The target is the ribosomal protein S18 acetylase RimI-like enzyme.

Target sequence: MNSPLMMRPPHAGEAARLARVHTTSWKQAYQGVLPDRFWDAEALTDRVRMWSEVIADQEHRSCARVAELNGNIIGVAMVADPRDDDVEAETELLLIYLLAEHYGSGAADALLTDLLGEASASLWVLKSNQRAQAFYRKHGFAPDGEEIDLGGGRSSSALAGICEIRMTRPSRAAEQEH

Starting binder sequence: MIDLKELIEELKDTFNNPDATEEEIKEIGKKILEALEELKKTDKKAFFKLVVAAMFYGKSFNL

Predicted complex (target, then binder):
């Protein structure tokens, strides 16, 4: 018996499950690009702690959504106030992750739609990740010209030479007026 | 008063340094946890900025 795909806020007690989805999806997406310490046992423990803090506060829990299929969490997304001072957007998509075996299932589309609705938004995405950029363009995002080197220009950083671009979209309700 | 920007940069510099020792990684982890404990009581907005930074070790990666 199959349950339909469902979008919902995380429940109390789900921090460890969310941390595992987060860590697994990162490894699936970035193995060979980022150092292995980003998904070692200590990184997982840190993510459990951080997701516990998100879930414990109703305001921040309300900014997160999980994708659930057949009783299993298969993806997660979260928004917050924009981190950048120079962007005119109501919100920022901080993260959207999906277990790789569920790519193309529509779960990421449903997470993004459920969480953002018609809001204007910004996000940062890996410059080399054409699949993710195509997904965001489908949802009305476009590059706005900003780019950063995640290593901050430091050649000793594990992130040196890994670049992100910012993408933004306008409010979709405002675009449809008139 | 915690300088959130400097703390987040220290997290990024240390955690992403391929030559960082296990002790250096543990030291920044301790600083992060101590800052979280203080900010939870004194600055809820800064608290959640640091929670997010710690989840990503100072970066954001989407699909």
């Amino acid at each position: 018996m199959n349950s339909p795909l469902m979008m919902r806020p995380p429940h109390a007690g789900e921090a460890a499950r969310l941390a595992r989805v987060h860590t697994t999806s990162w490894k699936q997406a970035y193995q060979g690009v980022l150092p292995d310490r980003f998904w070692d046992a200590e990184a997982l423990t840190d993510r459990v702690r951080m997701w516990s803090e998100v879930i414990a506060d109703q305001e921040h829990r309300s900014c997160a959504r999980v994708a659930e299929l057949n009783g299993n969490i298969i993806g997660v997304a979260m928004v917050a106030d924009p981190r950048d001072d120079d962007v005119e957007a109501e919100t920022e998509l901080l993260l959207i992750y999906l277990l790789a075996e569920h790519y193309g299932s529509g779960a990421a589309d449903a997470l993004l739609t459920d969480l953002l609705g018609e809001a204007s938004a910004s996000l940062w995405v890996l410059k080399s990740n054409q699949r993710a950029q195509a997904f965001y363009r489908k949802h009305g995002f476009a590059p706005d010209g900003e780019e950063i080197d995640l290593g901050g220009g430091r050649s000793s950083s594990a992130l040196a030479g890994i670049c992100e671009i910012r993408m933004t979209r306008p409010s979709r309700a405002a675009e449809q007026e008139h | 008063m915690i300088d959130l920007k400097e703390l987040i940069e220290e997290l990024k510099d240390t955690f992403n340094n391929p030559d960082a020792t296990e002790e250096e990684i543990k030291e920044i982890g301790k600083k992060i946890l101590e800052a979280l404990e203080e900010l939870k009581k004194t600055d809820k907005k800064a608290f959640f900025k640091l929670v997010v930074a710690a989840m990503f070790y100072g970066k954001s990666f989407n699909l």

Every structure and every verdict on binding here comes from computation rather than experiment.

## Round 1: Phe15

Methionine in place of the binder's Phe15 is predicted to weaken binding, so the starting design remains the incumbent. Phenylalanine, in the first helix, rests against the target's Arg37 and Phe38, with a backbone hydrogen bond to Arg37. The variant cannot be placed reliably on the target, which leaves the cause unclear.

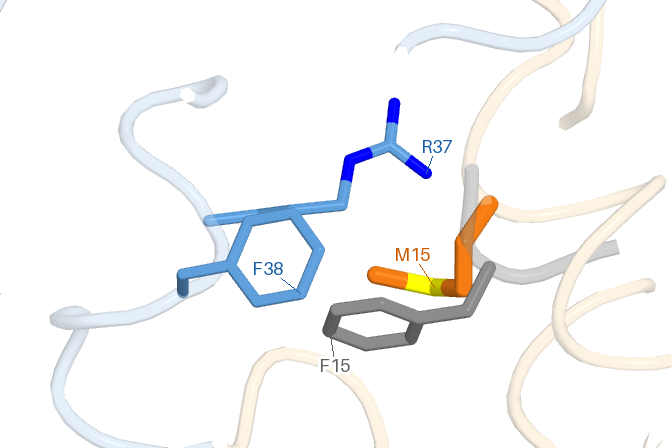
Methionine (orange) in place of Phe15 (gray), overlaid on the earlier pose, with target Arg37 and Phe38 in blue. Dashes in these pictures mark polar contacts in a single prediction; the text counts only contacts that most of the models share.

## Round 2: Ala54

With tyrosine in place of Ala54, predicted affinity is higher, and the variant becomes the incumbent. From the third helix, alanine reaches only the target's Met50. Tyrosine keeps that contact, lies against target Asp46 and hydrogen-bonds to it. The gain plausibly comes from a ring that covers more surface and carries a hydroxyl suited to an acidic neighbor.

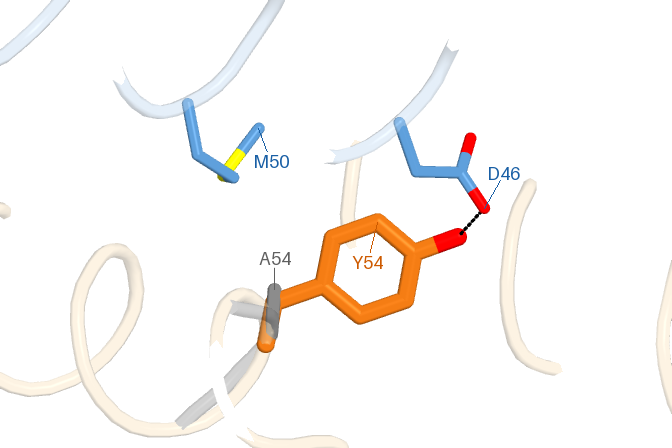
Tyrosine in place of Ala54, with target Asp46 and Met50.

## Round 3: Ser60

Isoleucine in place of Ser60 is predicted to be tolerated, and the incumbent stays. Serine, in the binder's tail loop, hydrogen-bonds to target Glu164, which isoleucine only grazes. That bond appears dispensable, although a new contact between binder Asn62 and target Tyr136 may compensate.

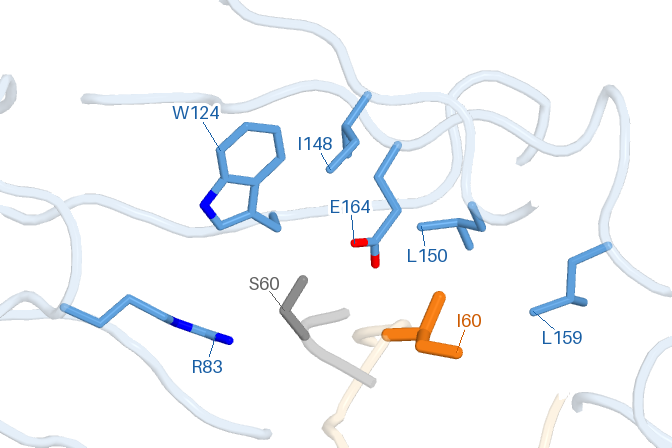
Isoleucine in place of Ser60, with target residues including Arg83, Trp124 and Glu164.

## Round 4: Asn62

Leucine in place of Asn62 leaves predicted affinity about the same and is not kept. Both residues make a backbone hydrogen bond to target Tyr30. Leucine gives up asparagine's bond to the backbone of target Leu93 and instead nestles among the target's Leu93, Leu94, Leu95, Leu123 and Tyr136. Hydrophobic contact seems to repay the lost polar interaction.

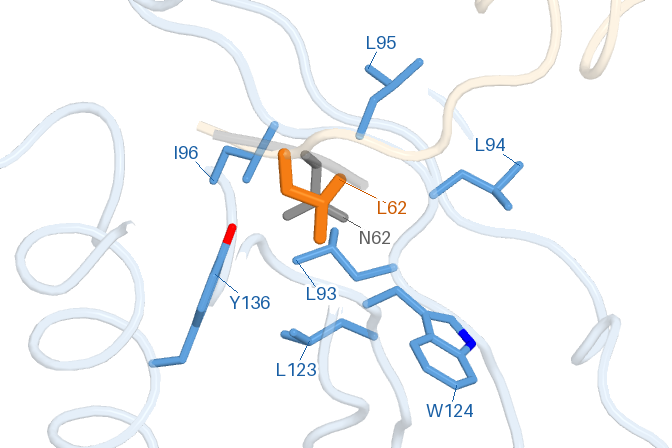
Leucine in place of Asn62, with target residues including Leu93, Leu95, Leu123 and Tyr136.

## Round 5: Asn17

Methionine in place of Asn17 is predicted to be severely damaging, so asparagine stays. This loop residue only brushes target Arg37, and the variant has no dependable modelled pose, so contacts do not explain the drop. Asparagine often stabilizes turns and may help shape the link between the binder's first two helices.

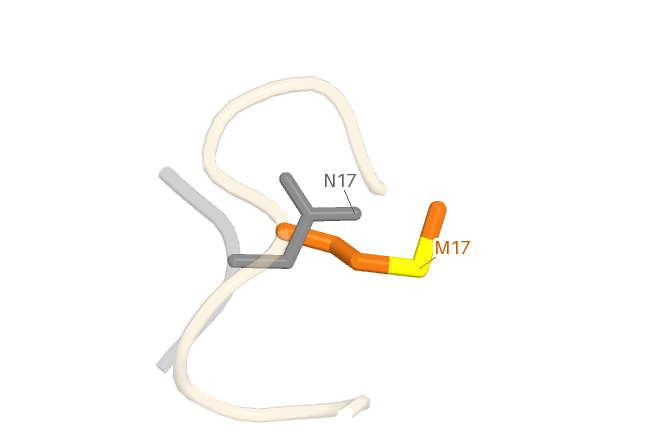
Methionine in place of Asn17, overlaid on the earlier pose, with no target residue close enough to draw.

## Round 6: Lys59

Leucine in place of Lys59 is predicted to strengthen binding and joins Tyr54 in the incumbent. Lysine lies against the target's Trp26 and Leu34, while leucine meets Leu34 and Phe38. These hydrophobic neighbors probably suit an uncharged side chain in the tail loop. Elsewhere, binder Asn16 gains contact with target Phe38, and binder Tyr54 loses its hydrogen bond to target Asp46.

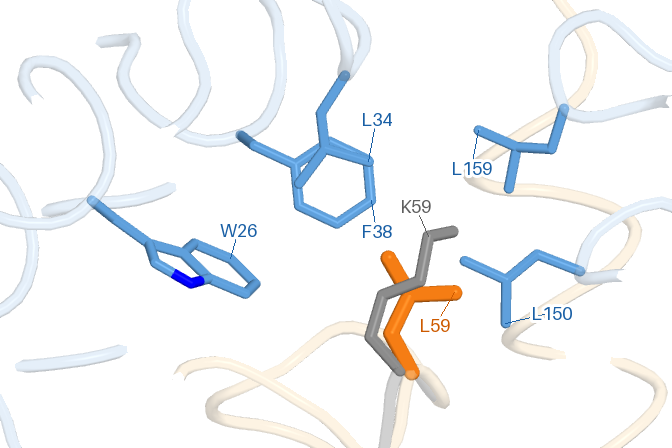
Leucine in place of Lys59, with target residues including Trp26, Leu34 and Phe38.

## Round 7: Phe48

Predicted affinity is essentially unchanged with tryptophan in place of Phe48, and the incumbent stands. Phenylalanine, on the third helix, touches the target's His60, Met78 and Ala80. Tryptophan keeps His60 but otherwise leans toward target Glu53, Val54 and Asp57. There seems to be room for a larger aromatic ring, but little reward for it.

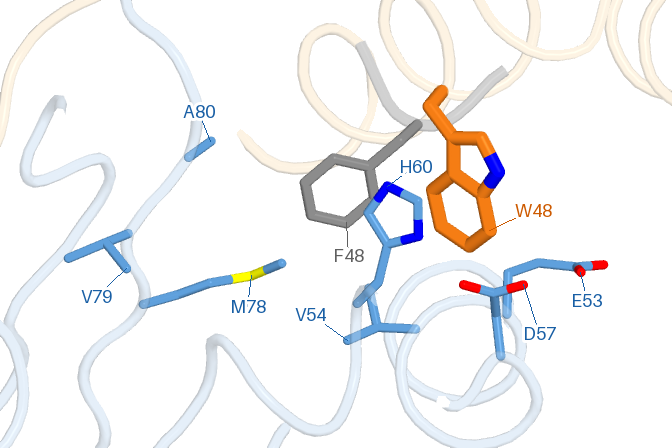
Tryptophan in place of Phe48, with target residues including Glu53, Asp57, His60 and Met78.

## Round 8: Lys40

Asparagine in place of Lys40 lowers predicted affinity and is dropped. Lysine reaches from the second helix to form a salt bridge with target Glu53, whereas the shorter, neutral asparagine finds no lasting partner. The bridge from binder Lys44 to target Asp57 also disappears. New interactions elsewhere, including a bridge from binder Lys45 to target Asp81, apparently fail to cover these losses.

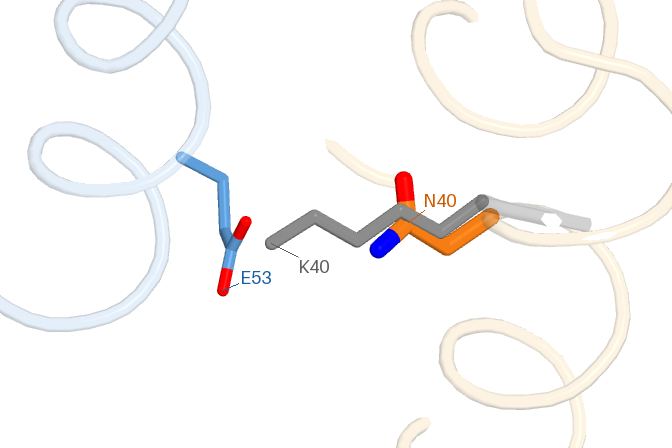
Asparagine in place of Lys40, with target Glu53.

## Round 9: Tyr57

Isoleucine in place of Tyr57 is predicted to be damaging, and the incumbent keeps tyrosine. Just past the third helix, tyrosine contacts the target's Phe38, Ala43 and Asp46 and hydrogen-bonds to the last. Isoleucine retains only Phe38, probably because it lacks the reach and the hydroxyl to serve both hydrophobic and acidic partners.

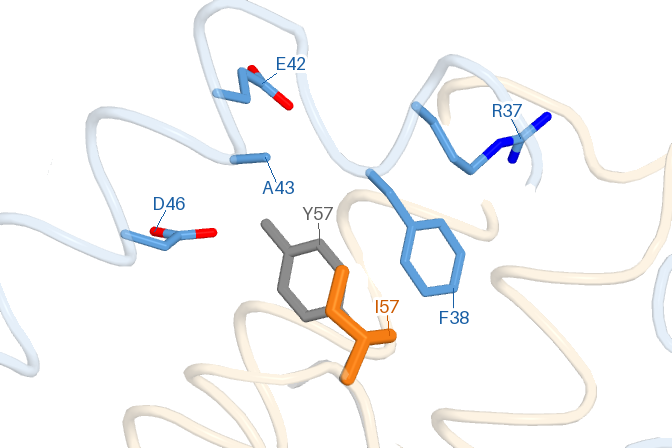
Isoleucine in place of Tyr57, with target residues including Phe38, Ala43 and Asp46.

## Round 10: Phe48

With leucine in place of Phe48, predicted affinity is far lower, so phenylalanine stays. Leucine still touches target His60 and Ala80, trading Met78 for Val54 and Cys63. However, the whole binder shifts, and its Asn16, Ile25 and Leu33 lose their respective contacts with target Phe38, Arg37 and Arg49. Since tryptophan is tolerated, a broad aromatic ring may help seat the binder.

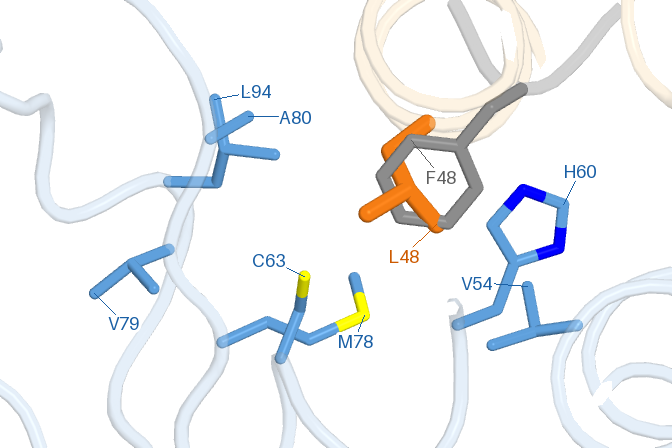
Leucine in place of Phe48, with target residues including Val54, His60, Cys63 and Ala80.

## Round 11: Ser60

Glycine in place of Ser60 makes little difference to predicted affinity and is not adopted. The backbone hydrogen bond to target Arg83 survives, while serine's contact with target Trp124 and its bond to Glu164 are lost. Together with the isoleucine result, this suggests that the side chain contributes little.

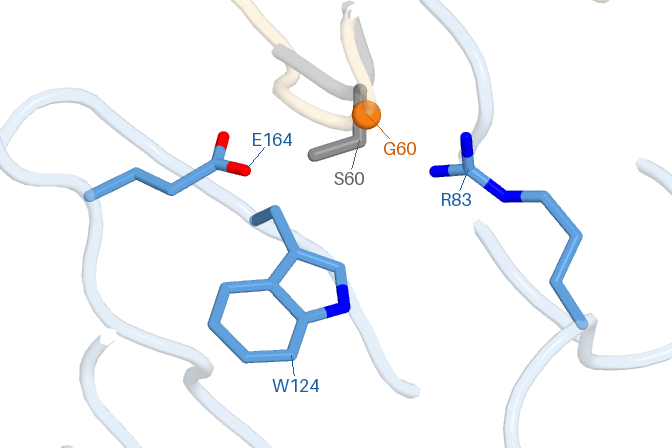
Glycine in place of Ser60, with target Arg83, Trp124 and Glu164.

## Round 12: Met55

Proline in place of Met55 is predicted to weaken binding greatly, and the incumbent holds. Methionine sits against the target's Met50 and Trp51 and makes a backbone hydrogen bond to Arg47. No trustworthy pose emerges for the variant. Proline lacks the amide hydrogen that a helix relies on, so it may distort the third helix as well as remove methionine's hydrophobic reach.

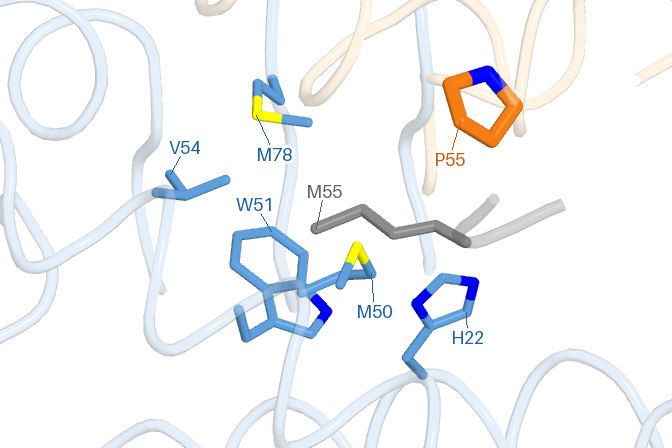
Proline in place of Met55, overlaid on the earlier pose, with target residues including His22, Met50 and Trp51.

## Round 13: Gly29

Lysine in place of Gly29 is predicted to be advantageous and enters the incumbent alongside Tyr54 and Leu59. Glycine, in the second helix, has no consistent contact with the target. Lysine forms salt bridges with target Glu42 and Asp46. Matching this acidic patch is the likely benefit, and replacing a flexible glycine may also steady the helix.

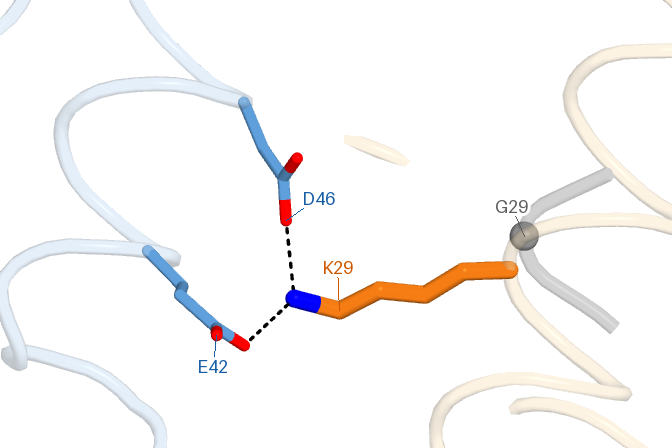
Lysine in place of Gly29, with target Glu42 and Asp46.

## Round 14: Phe15

Methionine in place of Phe15 is predicted to be tolerated in the current incumbent, though it is not carried forward. It reproduces phenylalanine's contacts with target Arg37 and Phe38, including the backbone hydrogen bond. The contrast with round 1 suggests that the substitutions kept since then together make the interface less dependent on this ring.

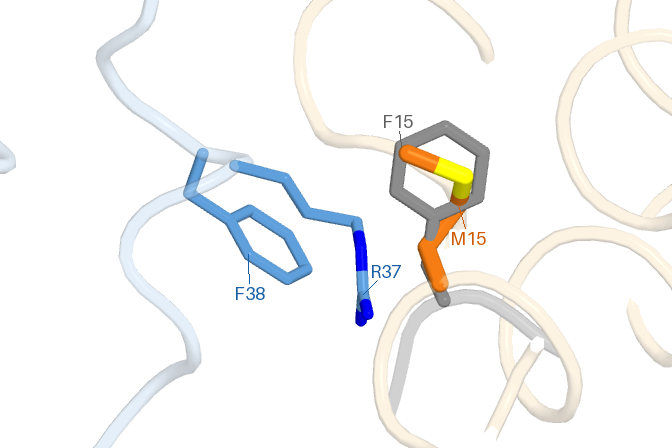
Methionine in place of Phe15, with target Arg37 and Phe38.

## Round 15: Lys29

Predicted affinity holds steady with arginine in place of Lys29, so lysine remains. Arginine preserves the salt bridges to target Glu42 and Asp46 and also lies closely against both residues. Positive charge on a long side chain seems to matter more than the shape of the charged group.

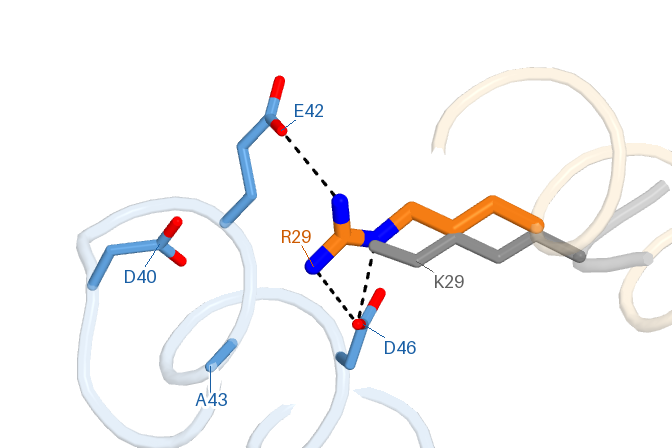
Arginine in place of Lys29, with target Asp40, Glu42, Ala43 and Asp46.

## Round 16: Leu33

Aspartate in place of Leu33 is predicted to be tolerated, leaving the incumbent as it is. Leucine, on the second helix, leans against target Arg49, and aspartate forms a salt bridge with that same residue. Arginine offers both a hydrocarbon stem and a charged tip, which may explain why such different partners fare alike.

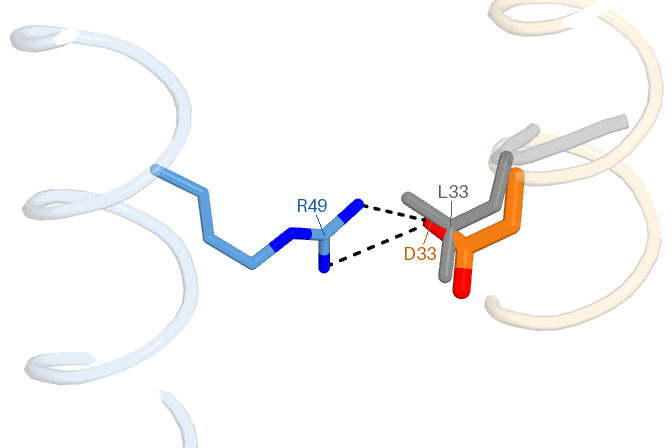
Aspartate in place of Leu33, with target Arg49.

## Round 17: Val51

Leucine in place of Val51 gives lower predicted affinity and is set aside. Both side chains touch the target's Met50 and Glu53, so the contacts do not account for the difference. The longer leucine may fit less comfortably between the binder's third helix and the target helix opposite.

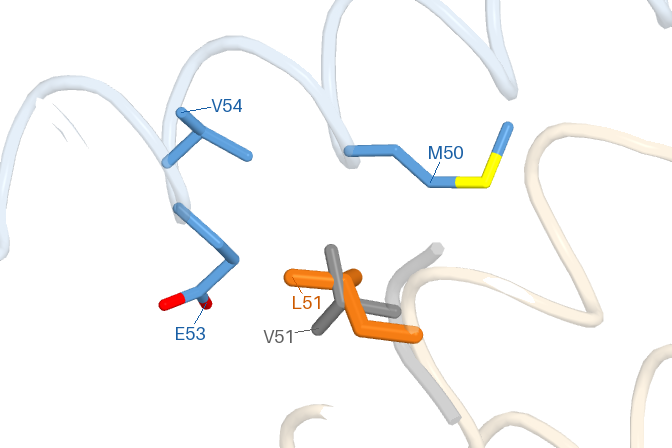
Leucine in place of Val51, with target Met50, Glu53 and Val54.

## Round 18: Phe48

Valine in place of Phe48 is predicted to weaken binding, and phenylalanine is retained. In this incumbent the ring touches the target's Glu53, Asp57 and His60, whereas valine reaches only His60. With tryptophan tolerated and both leucine and valine disfavored, the position appears to prefer a large aromatic surface.

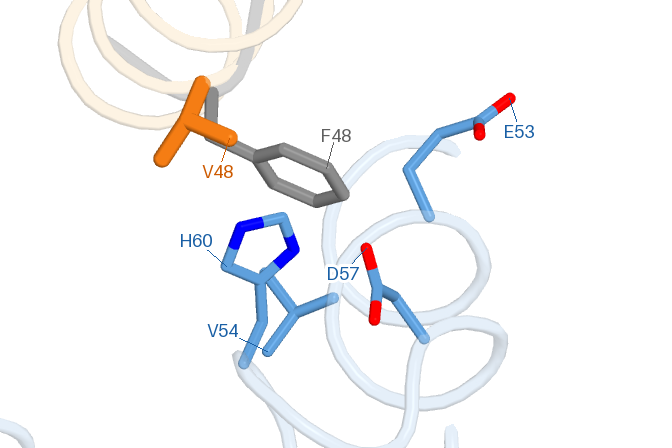
Valine in place of Phe48, with target Glu53, Val54, Asp57 and His60.

## The best design

The best design of the series carries lysine in place of Gly29, tyrosine in place of Ala54 and leucine in place of Lys59. Its predicted affinity is far higher than that of the starting design, and its interface is modelled with confidence.

Final binder sequence: MIDLKELIEELKDTFNNPDATEEEIKEIKKKILEALEELKKTDKKAFFKLVVAYMFYGLSFNL

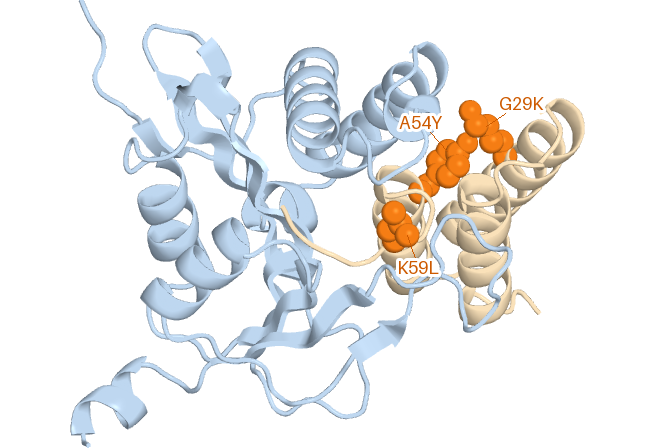
The final complex, with the target in pale blue, the binder in pale orange and side chains that differ from the start as orange spheres.

## What this target wants

The predictions favor a binder that complements the target's acidic helix. That means a long, positive side chain at binder position 29 for target Glu42 and Asp46, lysine at 40 for target Glu53, and tyrosines at 54 and 57 beside target Asp46.

They also favor well-fitted hydrophobic residues on the binder: an aromatic ring at 48, compact valine at 51, and leucine at 59 against target Leu34 and Phe38. Binder Met55 covers target Met50 and Trp51, though it is compared only with proline. Binder Phe56 and Phe61 make broad modelled contacts, but no substitution tests them.

Binder positions 33, 60 and 62 accept quite different chemistry, while tolerance at 15 depends on the rest of the design. The predictions argue most strongly against proline at 55, leucine at 48 and methionine at 17, even though Asn17 hardly meets the target.